# Fitting a nanobody to a helix-and-strand site

This site on a bacterial Cro/C1-type helix-turn-helix (HTH) domain-containing protein poses a mixed chemical problem: a binder must cover nonpolar side chains while accommodating the polar backbone and charges of a neighboring strand. All structures and binding outcomes here are computed estimates, untested by experiment.

Target: MSKTHNNIGSDFEAFLEEEGILAECQTEAIKRVLAFQIEQAMKKQGLTKSAMAKKMSTSRSSLDRLLSPGKSVTLNTISQAASALGGRLEMNLILPESG

Starting nanobody: EVQLVESGGGVVQPGGSLRLSCAASGFTFSSYIMYWYRQAAGIERELIASINRGGGTNYVDSVKGRFTISRDNSENTMYLQMNSLRAEDTGLYYCARKRHYDPYNIFIVFPGDLYWGQGTLVTVSS

Structure prediction before any mutation:
Amino acid sequence: MSKTHNNIGSDFEAFLEEEGILAECQTEAIKRVLAFQIEQAMKKQGLTKSAMAKKMSTSRSSLDRLLSPGKSVTLNTISQAASALGGRLEMNLILPESG
Amino acid sequence: EVQLVESGGGVVQPGGSLRLSCAASGFTFSSYIMYWYRQAAGIERELIASINRGGGTNYVDSVKGRFTISRDNSENTMYLQMNSLRAEDTGLYYCARKRHYDPYNIFIVFPGDLYWGQGTLVTVSS
């Protein structure tokens, strides 16, 4: 793709679409890993979904969305789940040139 | 073979300072996010600071502004500069790394998933 200074808006939109598609794939994979970690920790601690929702101070339906494929969840909900299980949600930005 | 060896702990008065070191070996130090945890008597280990591969840092609120985490990848060493120490900072301080490389930027860290050093004792007494 050749870059020019003309049509900066079009090039910017194309970049965002590429970043959005890539970010969406990474987000789906990250959500699956996080849901798996939460389920395994619940099993290890012997927590039912009802007990877990109570521990999180959230509804059973919010927990079901967290554990369900294809459902959107907030970082706050994930953080609440991690804390309830004795873990911490960690987010790190890794920039290609910062090494 | 992985080793994390903490040093620099000791007894200080409130308001004093200490500098902790974590010497790492047996792995590619520069590739890992590194952590400091502390443990007071009768309490679970708590995260206090982390430093990522690029030197970016995070702190819990109770130490923010008083503690500074840093790393020297050429010496395979992480540091914790602790200033304005309080009695509540008394505890065993551990450096840690994840047991397994994690390619994702967002994950849950459980204490059981960490490689720990032996710890260095910090006592703040009046």
């Amino acid at each position: 793709m050749s870059k020019t200074h003309n049509n900066i808006g079009s090039d910017f939109e194309a970049f965002l679409e590429e970043e959005g598609i890539l970010a969406e794939c990474q987000t789906e994979a990250i959500k699956r890993v996080l849901a798996f970690q939460i389920e395994q920790a619940m099993k290890k601690q012997g927590l039912t979904k009802s007990a877990m929702a109570k521990k999180m101070s959230t509804s059973r339906s919010s927990l079901d969305r967290l554990l369900s494929p294809g459902k959107s969840v907030t970082l706050n909900t994930i953080s609440q789940a991690a804390s309830a299980l004795g873990g911490r949600l960690e987010m790190n930005l890794i920039l290609p040139e910062s090494g | 073979e992985v080793q994390l060896v903490e040093s620099g702990g000791g007894v200080v008065q409130p308001g004093g300072s200490l500098r902790l070191s974590c010497a790492a070996s047996g792995f590619t130090f520069s590739s890992y996010i590194m952590y400091w945890y502390r443990q007071a008597a009768g309490i679970e280990r708590e995260l206090i600071a982390s430093i990522n591969r690029g030197g970016g840092t995070n702190y819990v609120d109770s130490v923010k502004g008083r503690f500074t985490i840093s790393r020297d990848n050429s010496e395979n060493t992480m540091y914790l500069q602790m200033n304005s120490l309080r009695a509540e900072d008394t505890g065993l301080y551990y450096c840690a790394r994840k047991r397994h490389y994690d390619p994702y930027n967002i994950f849950i860290v459980f204490p059981g998933d960490l490689y720990w050093g032996q710890g260095t004792l910090v006592t703040v007494s009046s």

Numbering is sequential along each chain, not by an antibody scheme. Initially, binder CDR3 residues Asn105, Phe107 and Val109 form backbone hydrogen bonds with target Asn92, Glu90 and Arg88. Every replacement is made in the binder, starting from the best design so far, the parent sequence.

## Trial 1

Binder Tyr104 touches target Val33, and binder Ile106 touches target Ile30, Leu34 and Met91. Is predicted binding worse or better with Tyr104→Met + Ile106→Leu?

Worse. No reliable pose emerges, so contacts cannot explain the loss.

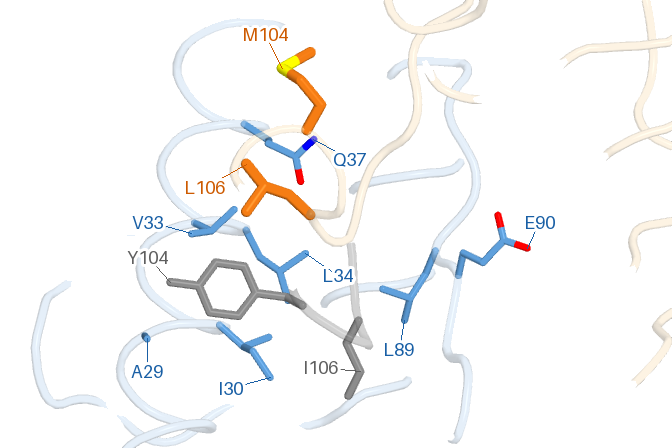
Tyr104→Met + Ile106→Leu overlaid on the parent pose, with old side chains gray, new ones orange and target residues, including Ile30 and Val33, blue. The close-ups each come from a single predicted structure, whose polar contacts are dashed; the description keeps to bonds found in a majority of the models.

## Trial 2

Binder Ile106 meets target Ile30, Leu34 and Met91, Phe107 pairs with target Glu90, and Phe110 covers target Ala41 and Leu85. Does Ile106→Ser + Phe107→Pro + Phe110→Tyr disrupt modeled association?

Yes, and the pose becomes uncertain. Serine sacrifices nonpolar surface and proline lacks a backbone NH for strand pairing; either could contribute.

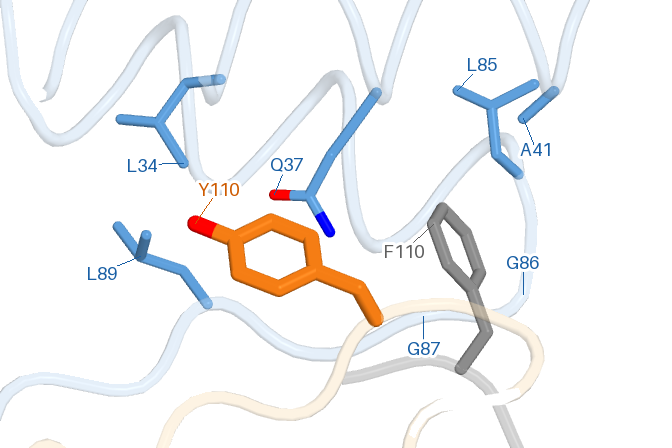
Phe110→Tyr overlaid on the parent pose near target Ala41 and Leu85.

## Trial 3

Binder Pro103 has no steady partner, Tyr104 touches target Val33, and Asn105 contacts target Asn92 and Ile94. How does Pro103→Arg + Tyr104→Met + Asn105→Pro rate for predicted binding?

Beneficial, most likely; this becomes the parent sequence. Arg103 makes no lasting contact, but Met104 and Pro105 both reach target Ile30, and the backbone bond to target Asn92 survives. Added nonpolar packing may outweigh asparagine's lost contacts.

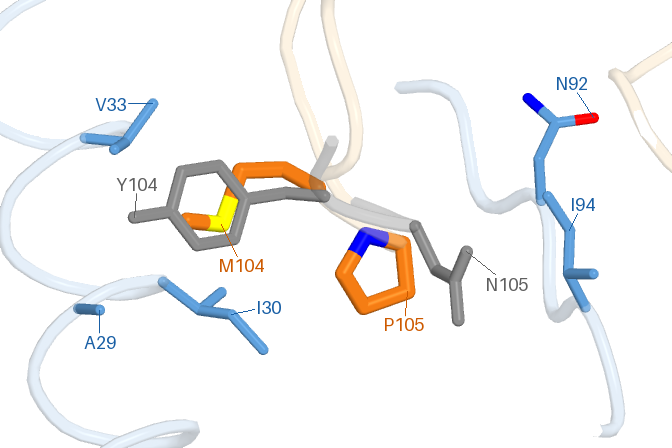
Tyr104→Met + Asn105→Pro beside target Ile30, Val33 and Asn92.

## Trial 4

Binder Asn58, in CDR2, hydrogen-bonds to target Asn92, while Met104 rests on target Ile30 and Val33. Can Asn58→Thr + Met104→Arg out-bind the parent sequence?

No, the prediction is roughly a tie, so the parent stays. Thr58 loses the bond and Arg104 keeps only target Val33. New packing between binder Val109 and target Arg88 may compensate.

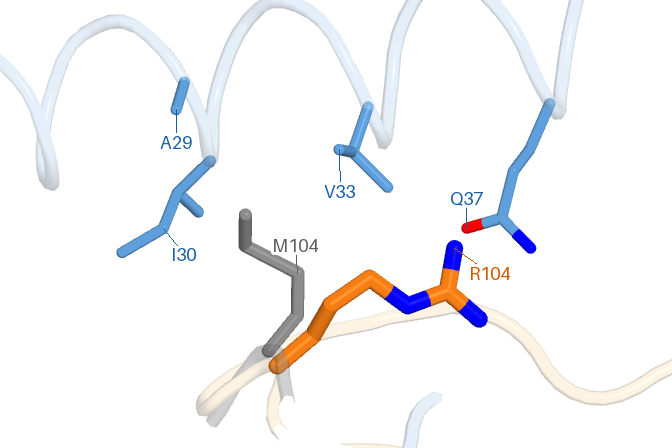
Met104→Arg beside target Ile30 and Val33.

## Trial 5

Binder Tyr35, in CDR1, hydrogen-bonds to target Glu90; Asn52 touches target Ile94, and Ile106 meets target Ile30 and Met91. Would Tyr35→Arg + Asn52→Gln + Ile106→Val help or hurt the modeled interaction?

Hurt, leaving no dependable pose. Arginine complements glutamate's charge but may not reproduce tyrosine's fit, and valine offers less packing surface.

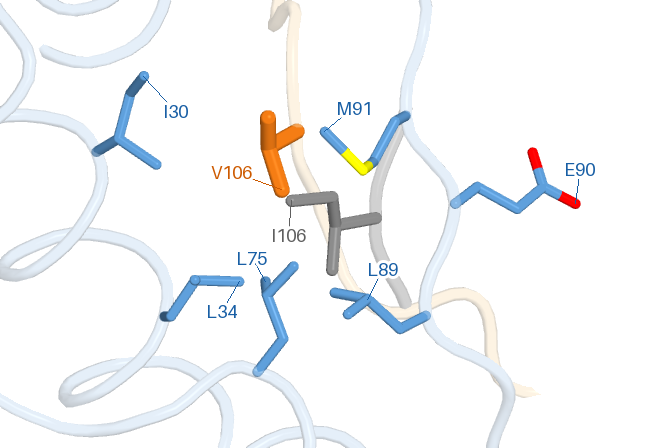
Ile106→Val beside target Ile30, Leu34 and Met91.

## Trial 6

Binder Arg53, in CDR2, lies against target Ile94, and Ile106 against target Ile30 and Met91. Is predicted binding worse or better with Arg53→Gln + Ile106→Leu?

Better, and both carry forward. Gln53 adds a hydrogen bond to target Asn92, while Leu106 adds target Leu34 and Leu89. Binder Asn52 gains bonds to target Asn92 and the Leu93 backbone. Both polar pairing and fuller packing may help, though trial 1 shows that leucine guarantees no gain.

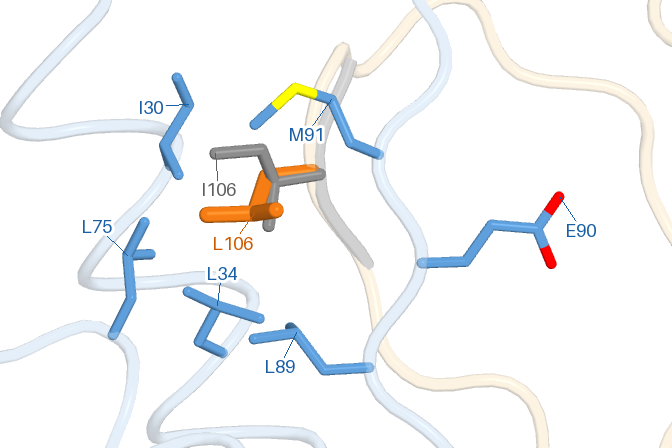
Ile106→Leu among target Ile30, Leu34, Leu89 and Met91.

## Trial 7

Binder Ile108 nestles among target Leu34, Gln37, Ile38 and Ala82, while Val109 pairs with target Arg88 and touches target Glu90. Does Ile108→Tyr + Val109→Asp disrupt modeled association?

Yes, severely, with no trustworthy pose. Tyrosine may be too bulky for this niche, and aspartate may repel target Glu90.

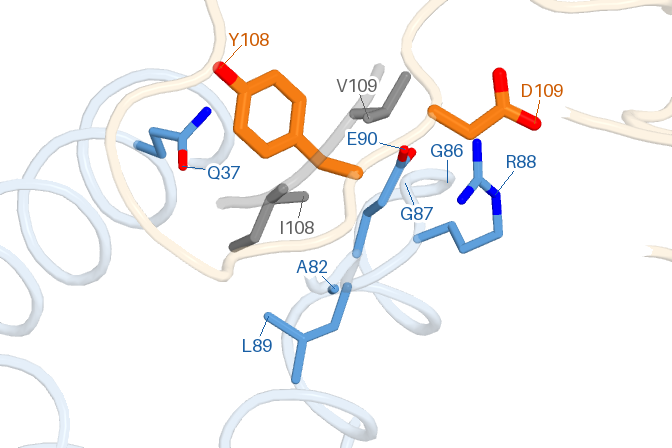
Ile108→Tyr + Val109→Asp overlaid on the parent pose near target Gln37, Arg88 and Glu90.

## Trial 8

Binder Gly54 grazes target Ile94, and Phe110 covers target Ala41, Leu85 and Gly87. How does Gly54→Phe + Phe110→His rate for predicted binding?

Very harmful, most likely. The pose is unresolved, but histidine may be too polar for this patch, and phenylalanine could crowd CDR2.

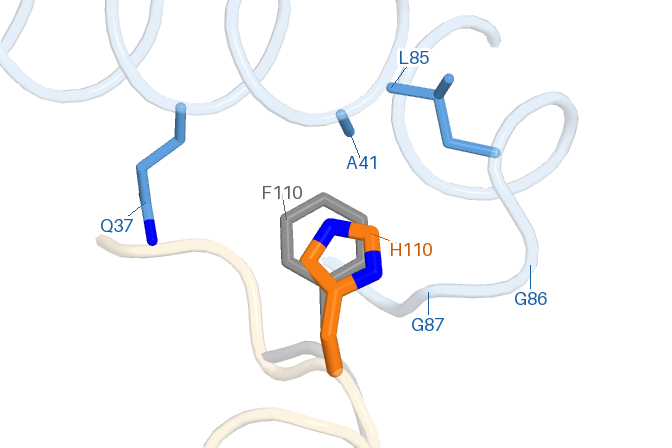
Phe110→His beside target Ala41, Leu85 and Gly87.

## Trial 9

Binder Met104 contacts target Ile30 and Val33, while Asp113 only brushes target Lys44. Can Met104→Pro + Asp113→Asn out-bind the parent sequence?

No, it is predicted to fall far short, without a settled pose. A second proline beside binder Pro105 might distort CDR3, although the lost charge could also matter.

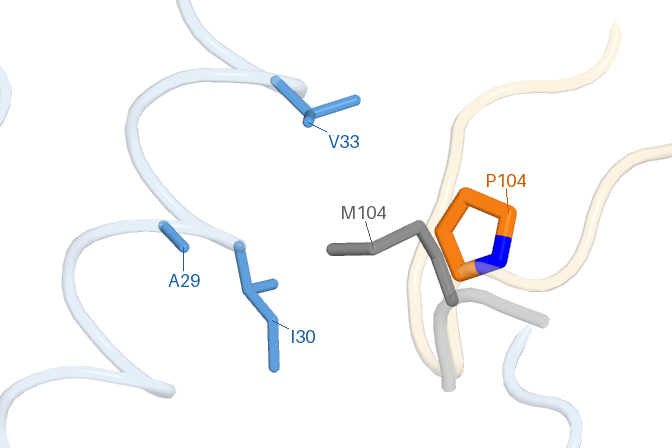
Met104→Pro beside target Ala29, Ile30 and Val33.

## Trial 10

Binder Ser50 lightly touches target Glu90, and Leu106 sits among target Ile30, Leu34, Leu89 and Met91. Would Ser50→Asp + Leu106→Trp help or hurt the modeled interaction?

Hurt, badly. Asp50 puts negative charge beside target Glu90, Trp106 shifts to target Gln37, and binder Met104 loses target Ile30. Repulsion and excess bulk are both plausible causes.

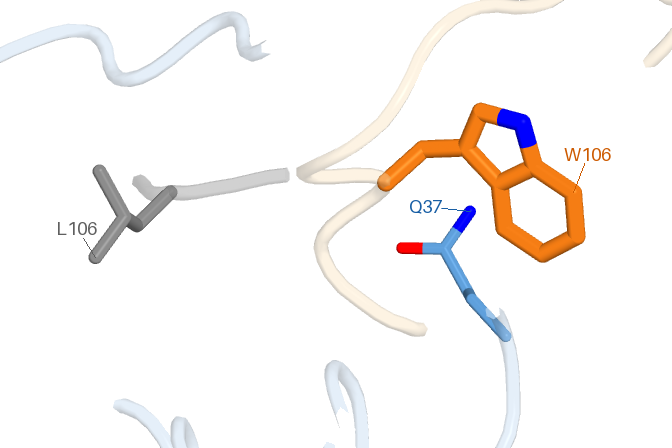
Leu106→Trp near target Gln37, with the parent overlaid on the new pose.

## Trial 11

Binder Gln53 and Pro105 hydrogen-bond to target Asn92, and Pro105 and Leu106 both touch target Ile30. Is predicted binding worse or better with Gln53→Arg + Pro105→Asn + Leu106→Ile?

Far worse. With these starting residues restored, Arg53 loses the hydrogen bond, Asn105 loses target Ile30, and Ile106 loses target Leu89. Binder Asn52 also releases the target Leu93 backbone. These contacts apparently matter as a group.

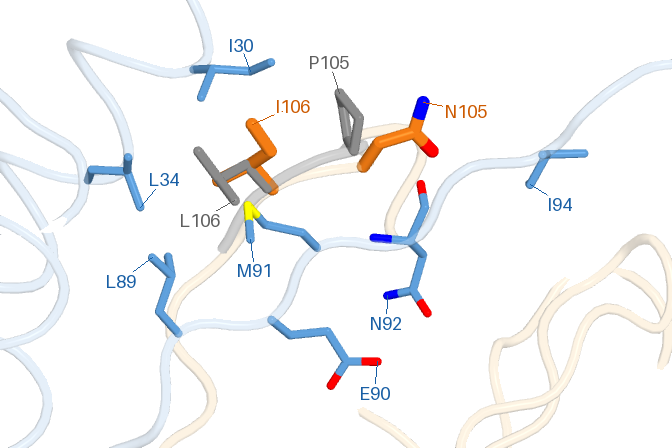
Pro105→Asn + Leu106→Ile beside target Ile30, Leu89 and Asn92.

## Trial 12

Binder Ile33, in CDR1, touches target Asn92; Val109 pairs with target Arg88, and Phe110 covers target Ala41 and Leu85. Does Ile33→Tyr + Val109→Ile + Phe110→Leu disrupt modeled association?

Yes, greatly, and no clear pose remains. The CDR3 replacements stay nonpolar, so shape may matter, but their effects cannot be separated from Tyr33's.

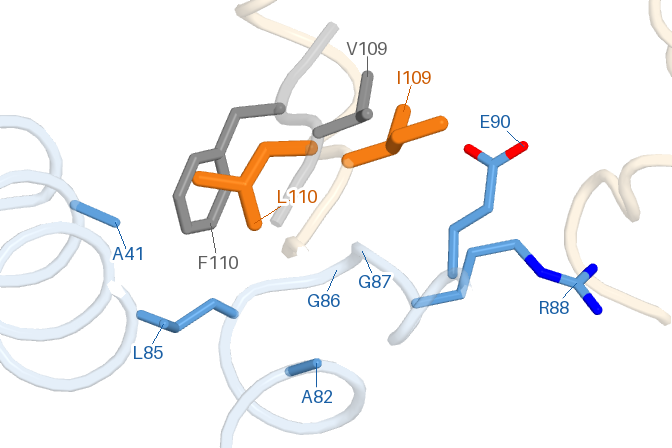
Val109→Ile + Phe110→Leu beside target Ala41, Leu85 and Arg88.

## Trial 13

Binder Ile33 rests on target Asn92, and Met104 on target Ile30 and Val33. How does Ile33→Tyr + Met104→Asn rate for predicted binding?

Harmful, most likely. Tyr33 retains its contact, but Asn104 merely skims the target, and binder Asn52 and Gln53 lose their hydrogen bonds. A new salt bridge from binder Lys98 to target Glu90 seems insufficient compensation.

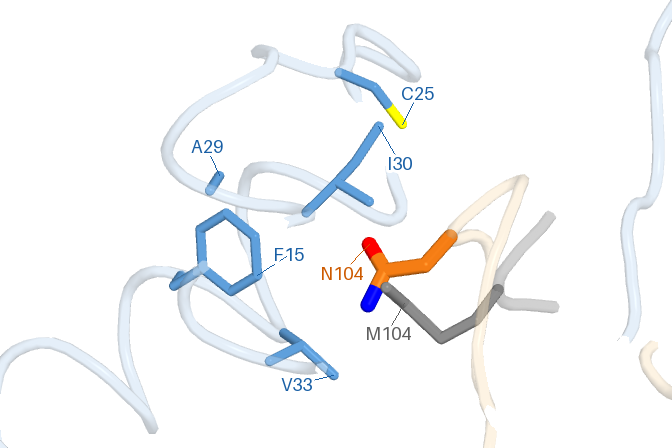
Met104→Asn near target Ala29, Ile30 and Val33.

## Trial 14

Again, binder Ile33 starts against target Asn92, and Met104 against target Ile30 and Val33. Can Ile33→Lys + Met104→Ile out-bind the parent sequence?

No, it falls short in the prediction. Lys33 forms a salt bridge with target Glu90, but Ile104 moves to target Gly20. Binder Asn52 and Gln53 again lose their hydrogen bonds, which may outweigh the charge pairing.

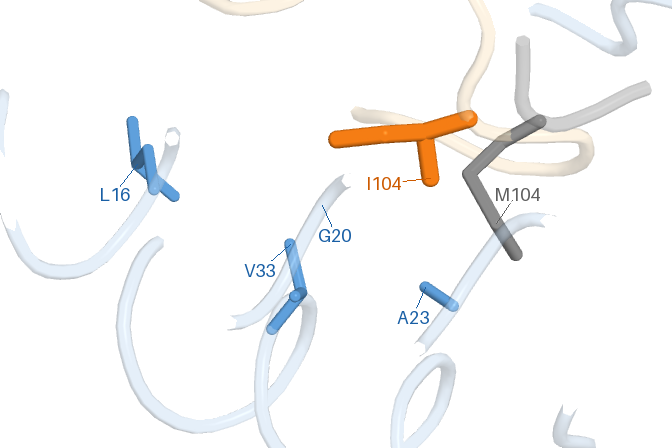
Met104→Ile near target Gly20 and Val33, with the parent overlaid on the new pose.

## Trial 15

Neither binder Asn58 nor His100, in CDR3, now touches the target steadily. Would Asn58→Thr + His100→Tyr help or hurt the modeled interaction?

Help, and both are kept. Neither new residue makes steady contact, but binder Lys98 and Arg103 gain salt bridges to target Glu90 and Glu24, respectively, and binder Phe107 shifts its packing to target Val33. The benefit may be indirect, through loop shape.

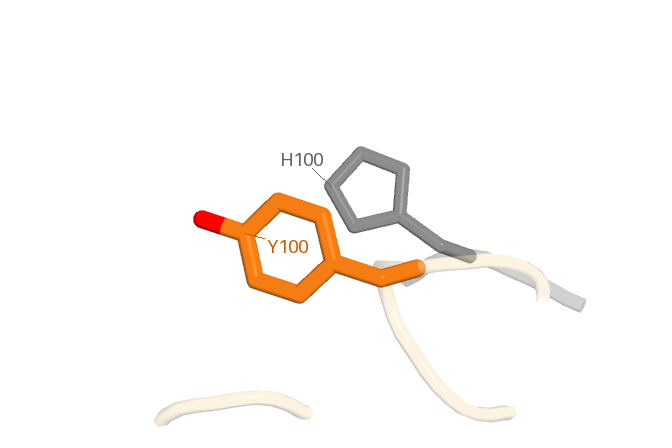
His100→Tyr, with no target residue close enough to draw.

## Trial 16

Binder Ile33 touches target Asn92, while Tyr35 lies against target Glu90 and hydrogen-bonds to it. Is predicted binding worse or better with Ile33→His + Tyr35→Gly?

Far worse, with no reliable pose. Glycine removes the ring and hydroxyl that probably support the target strand, though His33 may also contribute.

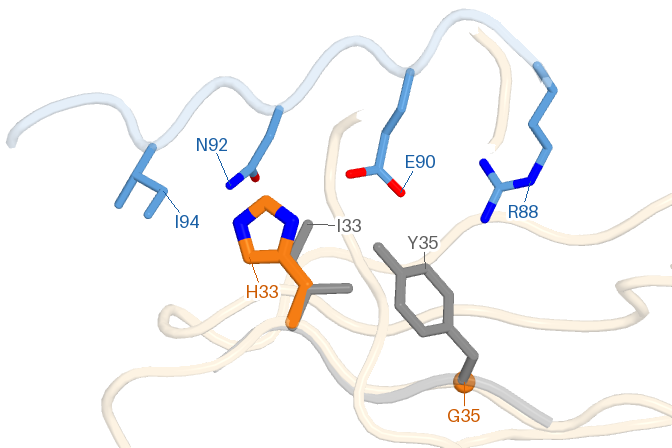
Ile33→His + Tyr35→Gly overlaid on the parent pose near target Glu90 and Asn92.

## What this target wants

The best design combines trials 3, 6 and 15. It is predicted to bind far better than the start, with a confidently modeled interface.

Final nanobody: EVQLVESGGGVVQPGGSLRLSCAASGFTFSSYIMYWYRQAAGIERELIASINQGGGTTYVDSVKGRFTISRDNSENTMYLQMNSLRAEDTGLYYCARKRYYDRMPLFIVFPGDLYWGQGTLVTVSS

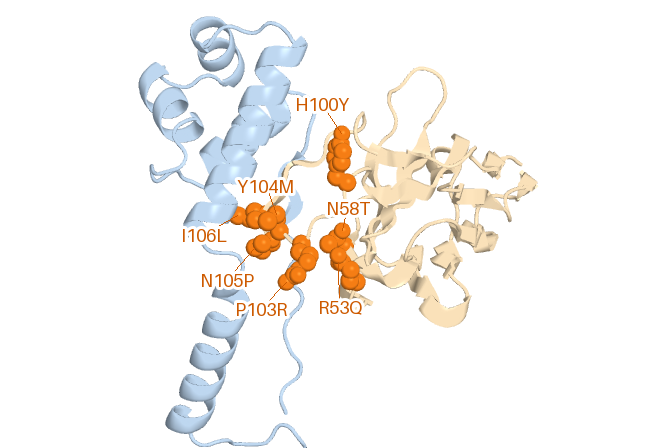
The final complex, with the target pale blue, the binder pale orange and side chains that differ from the start as orange spheres.

The predictions favor a CDR3 whose backbone at 105, 107 and 109 pairs with the target strand while nonpolar side chains cover the helices. Binder Met104, Pro105 and Leu106 gather around target Ile30, Ile108 fits against target Leu34 and Ile38, and Phe110 covers target Ala41 and Leu85.

They also favor polar support: binder Tyr35 and Lys98 at target Glu90, the amides of binder Asn52 and Gln53 at target Asn92, and binder Arg103 at target Glu24.

Because replacements always come in groups, cautions about single positions are inferences. The predictions discourage large aromatics at binder 106 or 108, acidic side chains near target Glu90, replacing binder Tyr35 or Phe110, and gaining a salt bridge at the expense of the CDR2 hydrogen bonds.